The target is the IIA component of a lichenan-specific phosphotransferase system from Bacillota, part of the machinery bacteria use to import sugars. The site lies across its helices, where acidic and basic side chains mingle with methionines and histidines. The binder is a nanobody of 119 residues.

Target sequence: MVDENSIFEIIAYGGNARAKAYEAIERAKNGDFDMAEKHLKEADDEMHKAHDVQTRIIQEEAQGIKQELSVLLVHAQDHLMTAMAERTLIENLIDLYRRVQELEAELKAIKRCCGDEKTDR

Starting nanobody: EVQLVESGGGLVQPGGSLRLSCAASGLTFSHSYMSWVRQAPGKGLEWVATIGSWGDYIDYVDSVKGRFTISRDNAKKSLYLQMNSLRAEDTAVYYCAKGFFSPELIQYRGQGTLVTVSS

Computed backbone of the complex, before any changes:
Amino acid sequence: MVDENSIFEIIAYGGNARAKAYEAIERAKNGDFDMAEKHLKEADDEMHKAHDVQTRIIQEEAQGIKQELSVLLVHAQDHLMTAMAERTLIENLIDLYRRVQELEAELKAIKRCCGDEKTDR
Amino acid sequence: EVQLVESGGGLVQPGGSLRLSCAASGLTFSHSYMSWVRQAPGKGLEWVATIGSWGDYIDYVDSVKGRFTISRDNAKKSLYLQMNSLRAEDTAVYYCAKGFFSPELIQYRGQGTLVTVSS
């Protein structure tokens, strides 16, 4: 039997994880990749708490323990699964922002070395 | 391009040990969840273990807990699976994978390495 506290834990930890993951990409957008990585770690710590609760529920059902399906339980598991998918996308977006910053730095270095004097700022 | 290359498989007797390795390239390994998944003859893909990006979160399928140890070396972009107390039911092709906790969340996997546990 699924405890209501477990359902709310999945929702709360999943929500915290999502919030931290979006803080991570906002930092990456601003070039603060050290803080982006810190927030991504914080997101993962919360996601692991939610995942541990979900795994216990799934393992109990696989072992033949009856689980009552409820709309709230379905919502909680969907909430966690979407948070995991968003974390994966945010990981890739952070990598993309890092690559863009590296390319911009290389382009600026090339322009200082070999730039057209007629280019105006 | 992402490449995951497994090695270390082979034939081993029940109760024996093997260490699998996976060399990764073409991805930001230090930000990736990494997993081992396996496919026994005639069966579907089974998740075995996941290790978090920083190596501090690890989870295993119940059937291998206490016998298998997942680890990673981010400097070498490498993933490992130490398999002890092997049983016949551990016979499978083992895949190194980017992704976490279940087969439907796997983004990439390698070509696999065969582990055969038999007398």
């Amino acid at each position: 039997m699924v405890d209501e506290n477990s359902i709310f834990e999945i929702i709360a930890y999943g929500g915290n994880a999502r919030a931290k993951a979006y803080e991570a990409i906002e930092r990456a957008k601003n070039g603060d990749f050290d803080m982006a990585e810190k927030h991504l770690k914080e997101a993962d710590d919360e996601m692991h708490k939610a995942h541990d609760v979900q795994t216990r529920i799934i393992q109990e059902e696989a072992q033949g323990i009856k689980q009552e399906l409820s709309v709230l339980l379905v919502h909680a598991q969907d909430h966690l699964m979407t948070a995991m998918a968003e974390r994966t996308l945010i990981e890739n977006l952070i990598d993309l922002y890092r690559r863009v910053q590296e390319l911009e730095a290389e382009l600026k270095a090339i322009k200082r070395c070999c730039g057209d004097e007629k280019t105006d700022r | 391009e992402v490449q995951l290359v497994e090695s270390g498989g082979g034939l081993v007797q029940p109760g024996g040990s093997l260490r699998l390795s996976c060399a990764a390239s073409g991805l930001t390994f230090s930000h990736s969840y990494m997993s081992w998944v396996r496919q026994a003859p005639g069966k579907g893909l089974e998740w075995v273990a996941t290790i978090g990006s920083w190596g501090d979160y690890i989870d295993y399928v119940d059937s291998v807990k206490g016998r298998f140890t997942i680890s990673r070396d981010n400097a070498k972009k490498s993933l490992y699976l130490q398999m002890n107390s092997l049983r016949a039911e551990d016979t499978a092709v083992y895949y190194c994978a980017k992704g976490f906790f279940s087969p439907e969340l796997i983004q990439y996997r390698g070509q696999g390495t065969l582990v055969t546990v038999s007398s």

All structures here, and all verdicts on whether binding rises, falls or holds, come from computation rather than measurement. Each step makes one substitution in the best design so far. Residues are numbered sequentially along each chain, not by an antibody scheme.

What's the predicted binding outcome of F101S? A large reduction. In the starting nanobody, F101 in the CDR3 loop rests against the target's H51 and M84. Serine is small and polar, probably a poor substitute for that broad ring, and the variant cannot be placed reliably on the target. F101 stays.

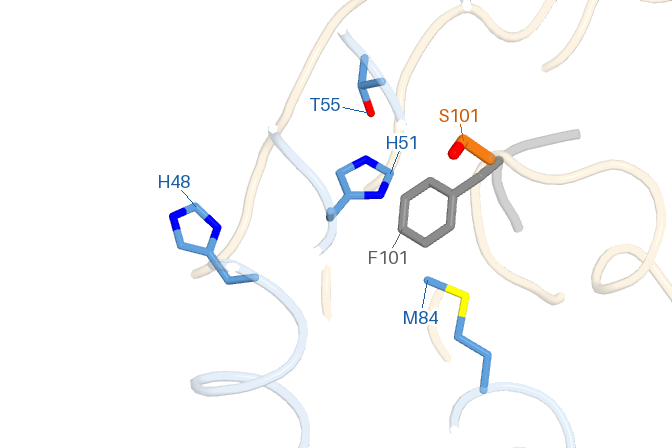
F101S near target H48, H51, T55 and M84, with the old side chain in gray, the new one in orange and target residues in blue. Throughout, dashed lines are the polar contacts of just the one model drawn; the text follows the consensus of the predictions, so the two can differ.

Q107R: keep or toss, binding-wise? Toss; predicted binding worsens sharply. Q107 in CDR3 lies against the target's T88. Arginine adds length and a positive charge, and either might be awkward here, but there is no dependable model of the complex to settle the cause.

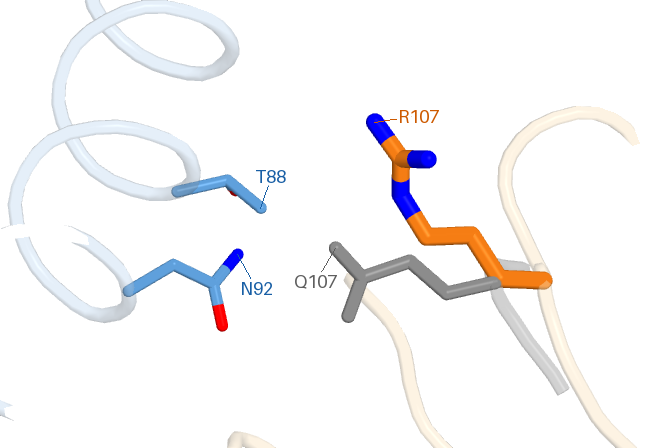
Q107R beside target T88 and N92.

What is the expected affinity change for the H31L variant? An increase. H31 in CDR1 hydrogen-bonds to the target's E37 and D95 and leans on its E37 and E91. Leucine gives up those side-chain bonds but keeps the packing, along with a backbone hydrogen bond to target R87. Even glutamate has a nonpolar stem, and a good fit against it may matter more here than polar pairing. H31L is carried forward.

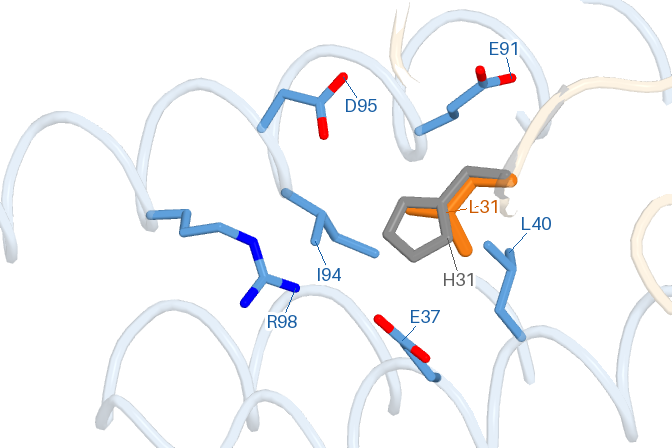
H31L among target E37, L40, E91, I94, D95 and R98.

What does W54D do to modelled binding? It reduces it. W54 in CDR2 spreads over the target's L40, K41 and D44, whereas aspartate finds no lasting partner. Nearby, binder S53 loses its hydrogen bond to target R87, and binder D56 its salt bridge to target K41. New contacts from binder Y57, L105 and Q107 to target H51, M84 and N92, respectively, apparently fail to compensate. The tryptophan, which may help seat the whole loop, stays.

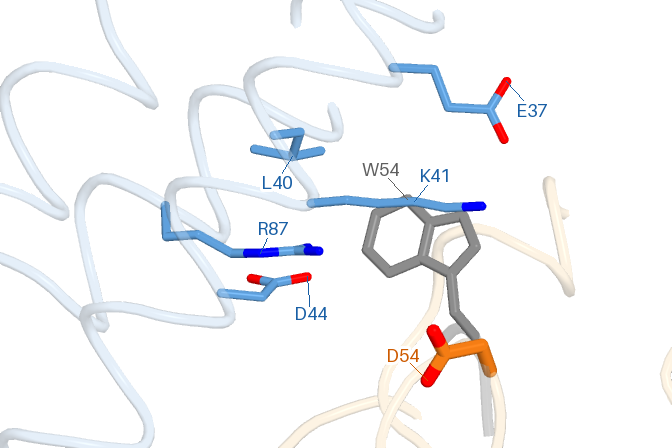
W54D with target E37, L40, K41, D44 and R87.

Keep or toss F101P? Toss; computed binding worsens. Proline does not maintain the phenylalanine's contact with target H51 and M84. Binder Y33 also comes away from target M47, and binder Y57 loses its hydrogen bond to target D52, suggesting that a change in CDR3 can unsettle the other loops.

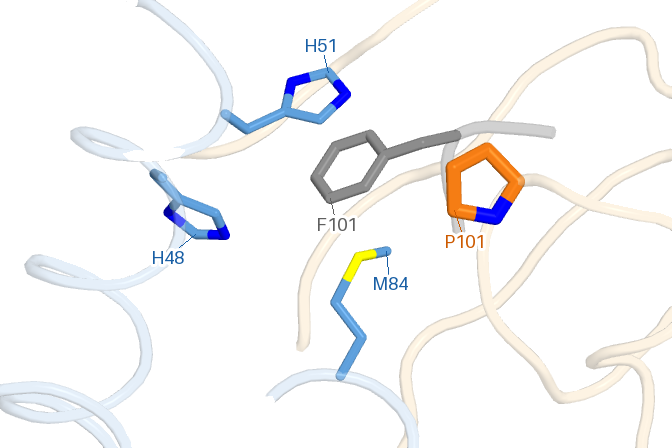
F101P near target H48, H51 and M84.

What affinity change is expected from F101I? A decrease. Isoleucine still reaches target M84, but trades target H51 for M47 and H48. Its binder neighbor F100 shifts from target M84 to T88, while binder Y33 again loses target M47 and binder Y57 its bond to target D52. Being hydrophobic seems insufficient without the flat ring, so F101 remains.

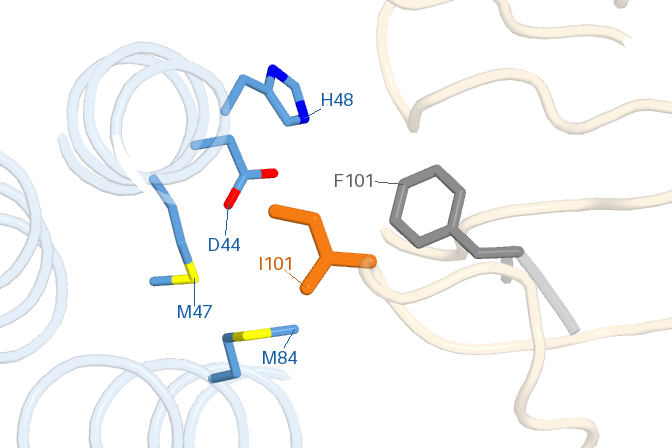
F101I with target D44, M47, H48 and M84, the old binder overlaid on the new pose.

What's the modelled outcome of Y33P? A large reduction in binding. Y33 in CDR1 nestles among the target's D44, M47, H48 and R87, hydrogen-bonding to D44 and H48. The proline variant has no trustworthy bound arrangement. Losing the aromatic ring and hydroxyl is a likely cause, though proline may also strain the backbone. The substitution is dropped.

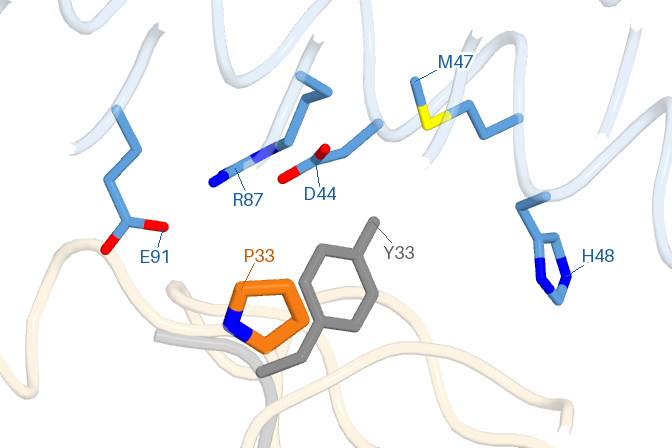
Y33P among target D44, M47, H48, R87 and E91.

F100V: keep or toss? Toss; predicted binding is far weaker. F100 in CDR3 covers the target's M47 and M84, while the shorter valine meets only target T88. Binder L31 picks up target L40, but binder Y33 loses target M47 and binder Y57 its hydrogen bond to target D52. Methionines make good partners for aromatic rings, and valine probably lacks the reach and surface to stand in for one.

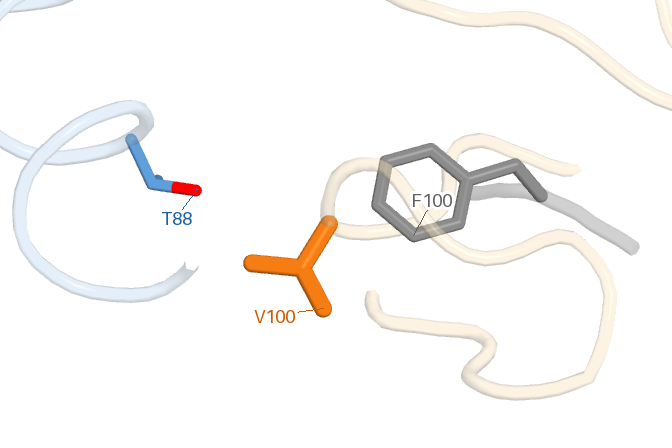
F100V beside target T88, the old binder overlaid on the new pose.

What is the expected affinity change for L31G? A large decrease. Glycine has no side chain to replace the leucine lying against target E37 and E91, and it makes the backbone more flexible. Either could explain why this variant's position on the target is uncertain. L31 stays.

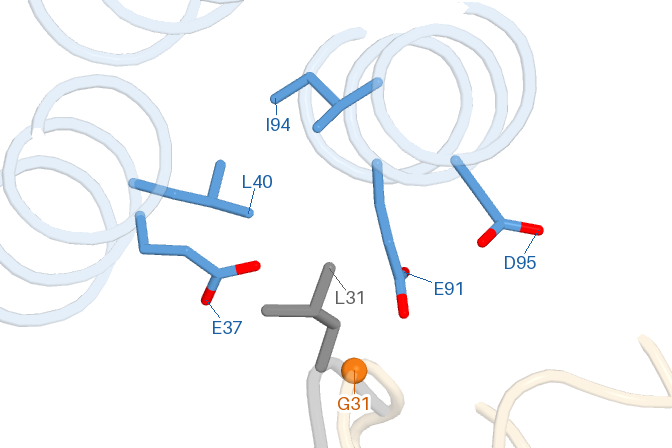
L31G with target E37, L40, E91, I94 and D95.

What's the predicted binding outcome of F101S, now that the binder carries L31? A reduction. This time the complex can be modelled, and serine only grazes target H51, where phenylalanine covers both H51 and M84. Binder Y57 also loses its hydrogen bond to target D52. Phenylalanine is preferred in both backgrounds and stays.

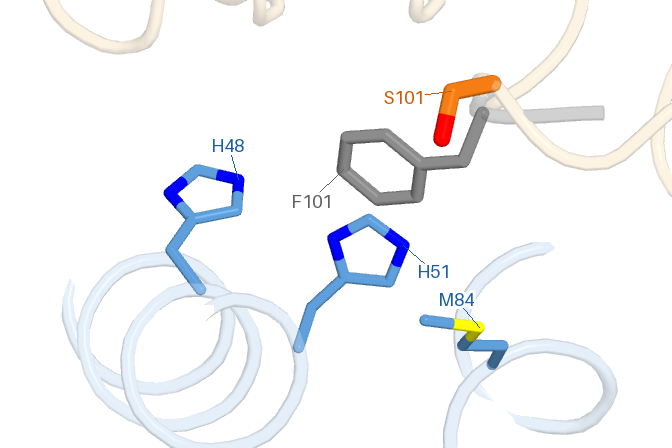
F101S beside target H48, H51 and M84.

Y33R: keep or toss? Toss; computed binding falls steeply. Arginine might look like a partner for target D44, but tyrosine also fits against target M47, H48 and the positively charged R87. No convincing complex emerges. Together with the proline result, this suggests that the spot suits a neutral ring able to hydrogen-bond.

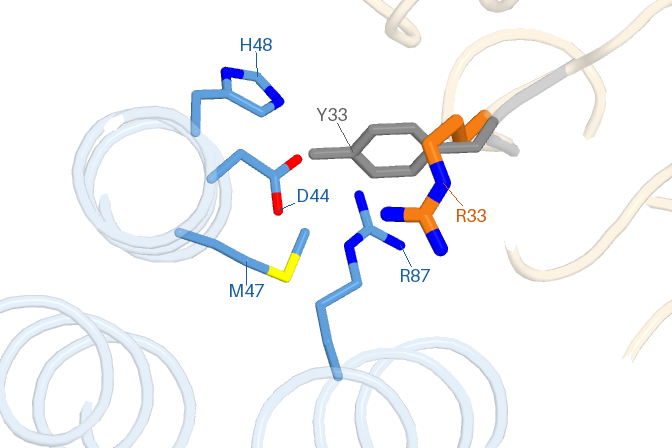
Y33R with target D44, M47, H48 and R87, the variant overlaid on the earlier design's pose.

What affinity change is expected for the K98Y variant? A large decrease. Binder K98, at the base of CDR3, forms a salt bridge with target E91. Tyrosine removes the charge and adds a bulky ring, and the way this variant sits on the target is left unresolved. The lost charge pair is a plausible cause, and K98 remains.

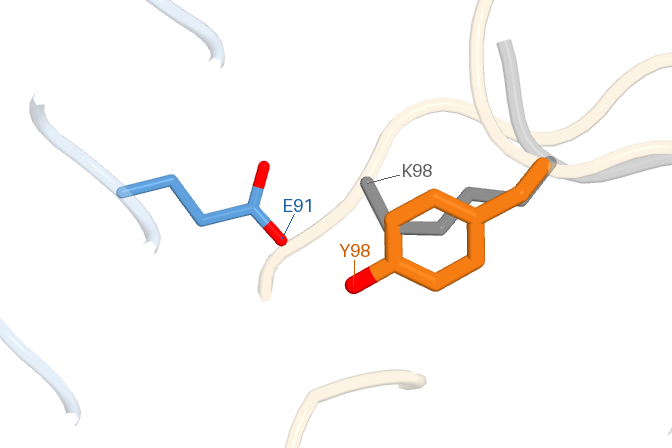
K98Y near target E91, the variant overlaid on the earlier design's pose.

What's the modelled binding outcome of G52S? An improvement. G52 in CDR2 has no regular partner on the target, and serine just brushes target H48. So faint a contact hardly explains the gain, though serine might fill a small gap or steady the loop. G52S joins H31L in the best design so far.

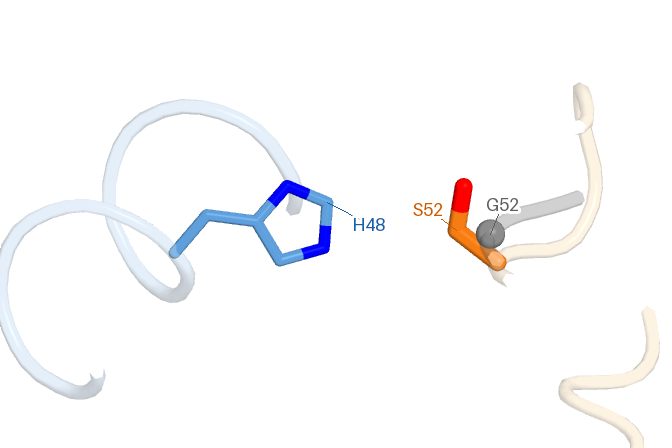
G52S beside target H48.

F100Y: keep or toss, binding-wise? Either; predicted binding is about the same. At this step F100 rests on target M84. Tyrosine preserves that contact and adds hydrogen bonds to target T88 and the backbone of target M84. Those bonds may only repay the cost of taking the hydroxyl out of water. With no clear gain, F100 stays.

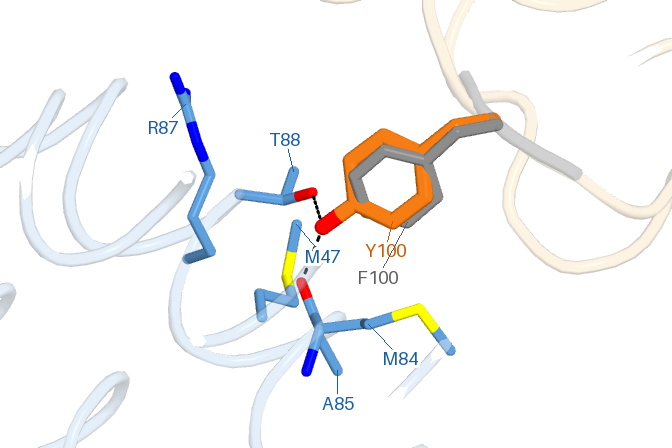
F100Y among target M47, M84, A85, R87 and T88.

What is the expected affinity change for L31T? A decrease. Threonine keeps the backbone bond to target R87 and still lies against target E91, even adding a hydrogen bond to it, but no longer reaches target E37. As with histidine, polar bonding here seems worth less than leucine's nonpolar fit, so L31 is retained.

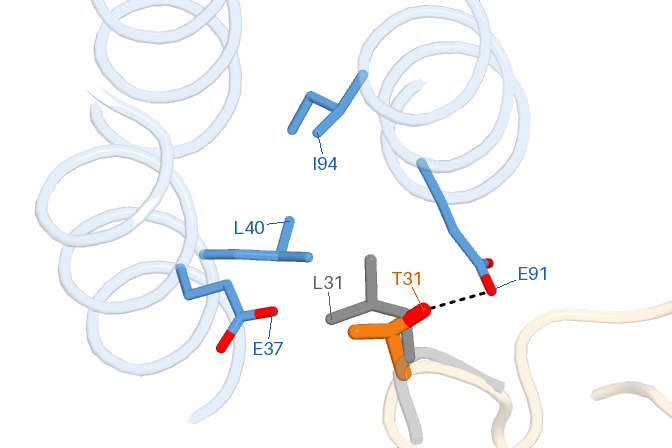
L31T with target E37, L40, E91 and I94.

What does L105Q do to computed binding? It improves it. L105 in CDR3 sits against the target's M81 and M84, which glutamine only skims, and binder Q107 loses its contact with target T88. The contacts do not account for the gain; perhaps a polar side chain suits the loop better here. L105Q is carried forward.

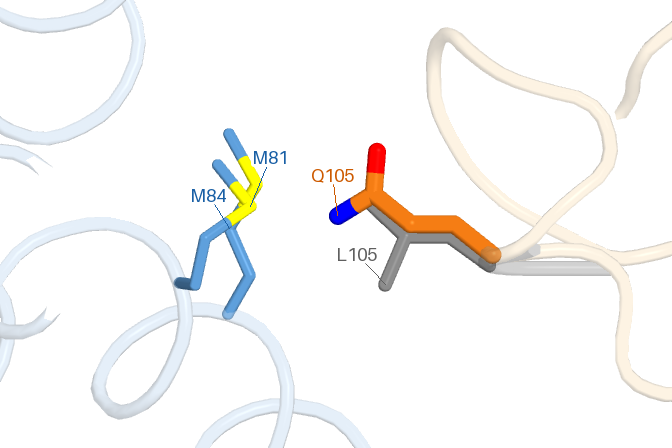
L105Q near target M81 and M84.

Keep or toss D56Y? Toss; predicted binding worsens greatly. D56 in CDR2 forms a salt bridge with target K41, though it also lies close to the like-charged target D45. Tyrosine would remove both the attraction and the repulsion, and the variant yields no reliable complex. The salt bridge may be the larger of the two effects, or the ring may simply not fit.

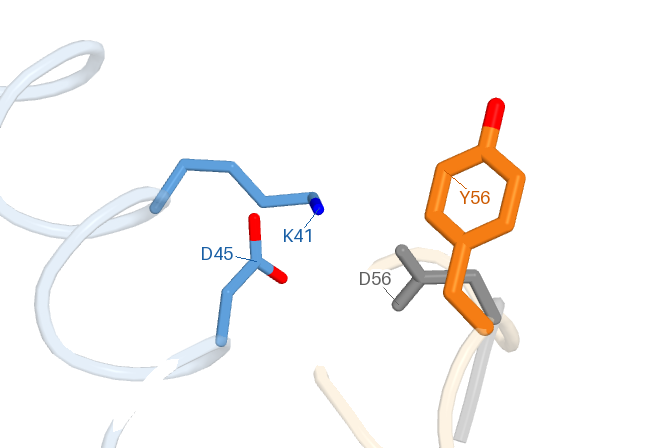
D56Y near target K41 and D45, the variant overlaid on the earlier design's pose.

What affinity change is expected from S32K? A decrease. S32 in CDR1 hydrogen-bonds to target E91, whereas lysine forms salt bridges with both target E91 and D95. These contacts alone do not explain the loss. The long, charged side chain may be costly to bury, or may compete with binder K98 for the same glutamate. S32 stays.

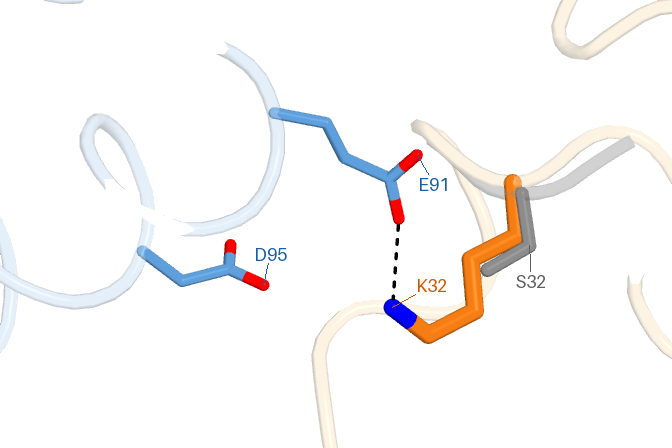
S32K beside target E91 and D95.

What's the predicted binding outcome of Q105P? A large reduction. Glutamine has only a light touch on target M81 and M84, and proline has no lasting contact at all. That difference seems too small to explain the drop, so proline's rigid backbone may be distorting CDR3. Q105 stays.

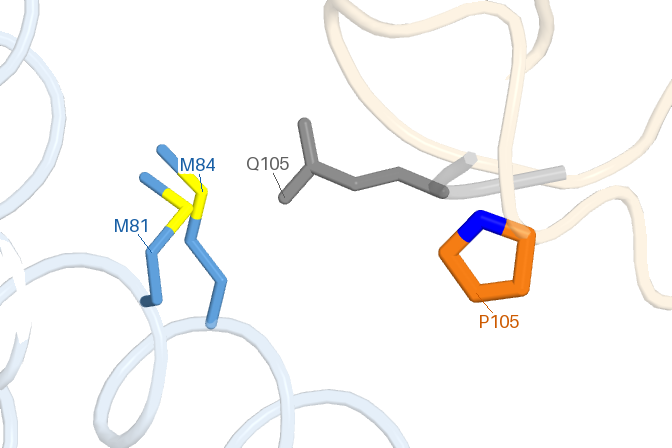
Q105P near target M81 and M84.

The best design overall carries H31L, G52S and L105Q. It is predicted to bind far better than the starting nanobody, and its interface is modelled with confidence.

Final nanobody: EVQLVESGGGLVQPGGSLRLSCAASGLTFSLSYMSWVRQAPGKGLEWVATISSWGDYIDYVDSVKGRFTISRDNAKKSLYLQMNSLRAEDTAVYYCAKGFFSPEQIQYRGQGTLVTVSS

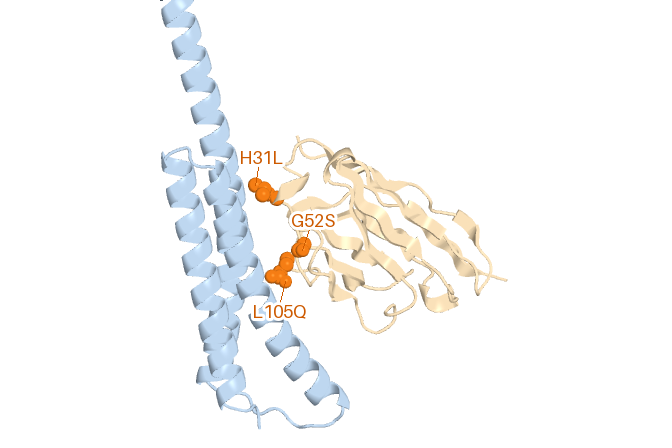
The final complex, with the target in pale blue, the binder in pale orange and the side chains that differ from the start as orange spheres.

What does this target want from a binder? The predictions favor aromatic rings laid across its helices: binder Y33 among target D44, M47, H48 and R87, binder W54 on target L40 and K41, and binder F100 and F101 around target M84. Every nonaromatic replacement tried at those positions lowers predicted binding, while tyrosine is tolerated at 100. Binder Y57 adds another ring against target H48, H51 and D52, though no step tests it.

Around the rings, the predictions favor keeping the salt bridges from binder D56 to target K41 and from binder K98 to target E91. Elsewhere on the binder they prefer nonpolar leucine at 31, small serines at 32 and 52, and glutamine at 105. They count against proline at 33, 101 and 105, glycine at 31, and added positive charge at 32, 33 and 107, even where an acidic partner is close by. On this surface, an extra hydrogen bond or salt bridge is no guarantee of better predicted binding.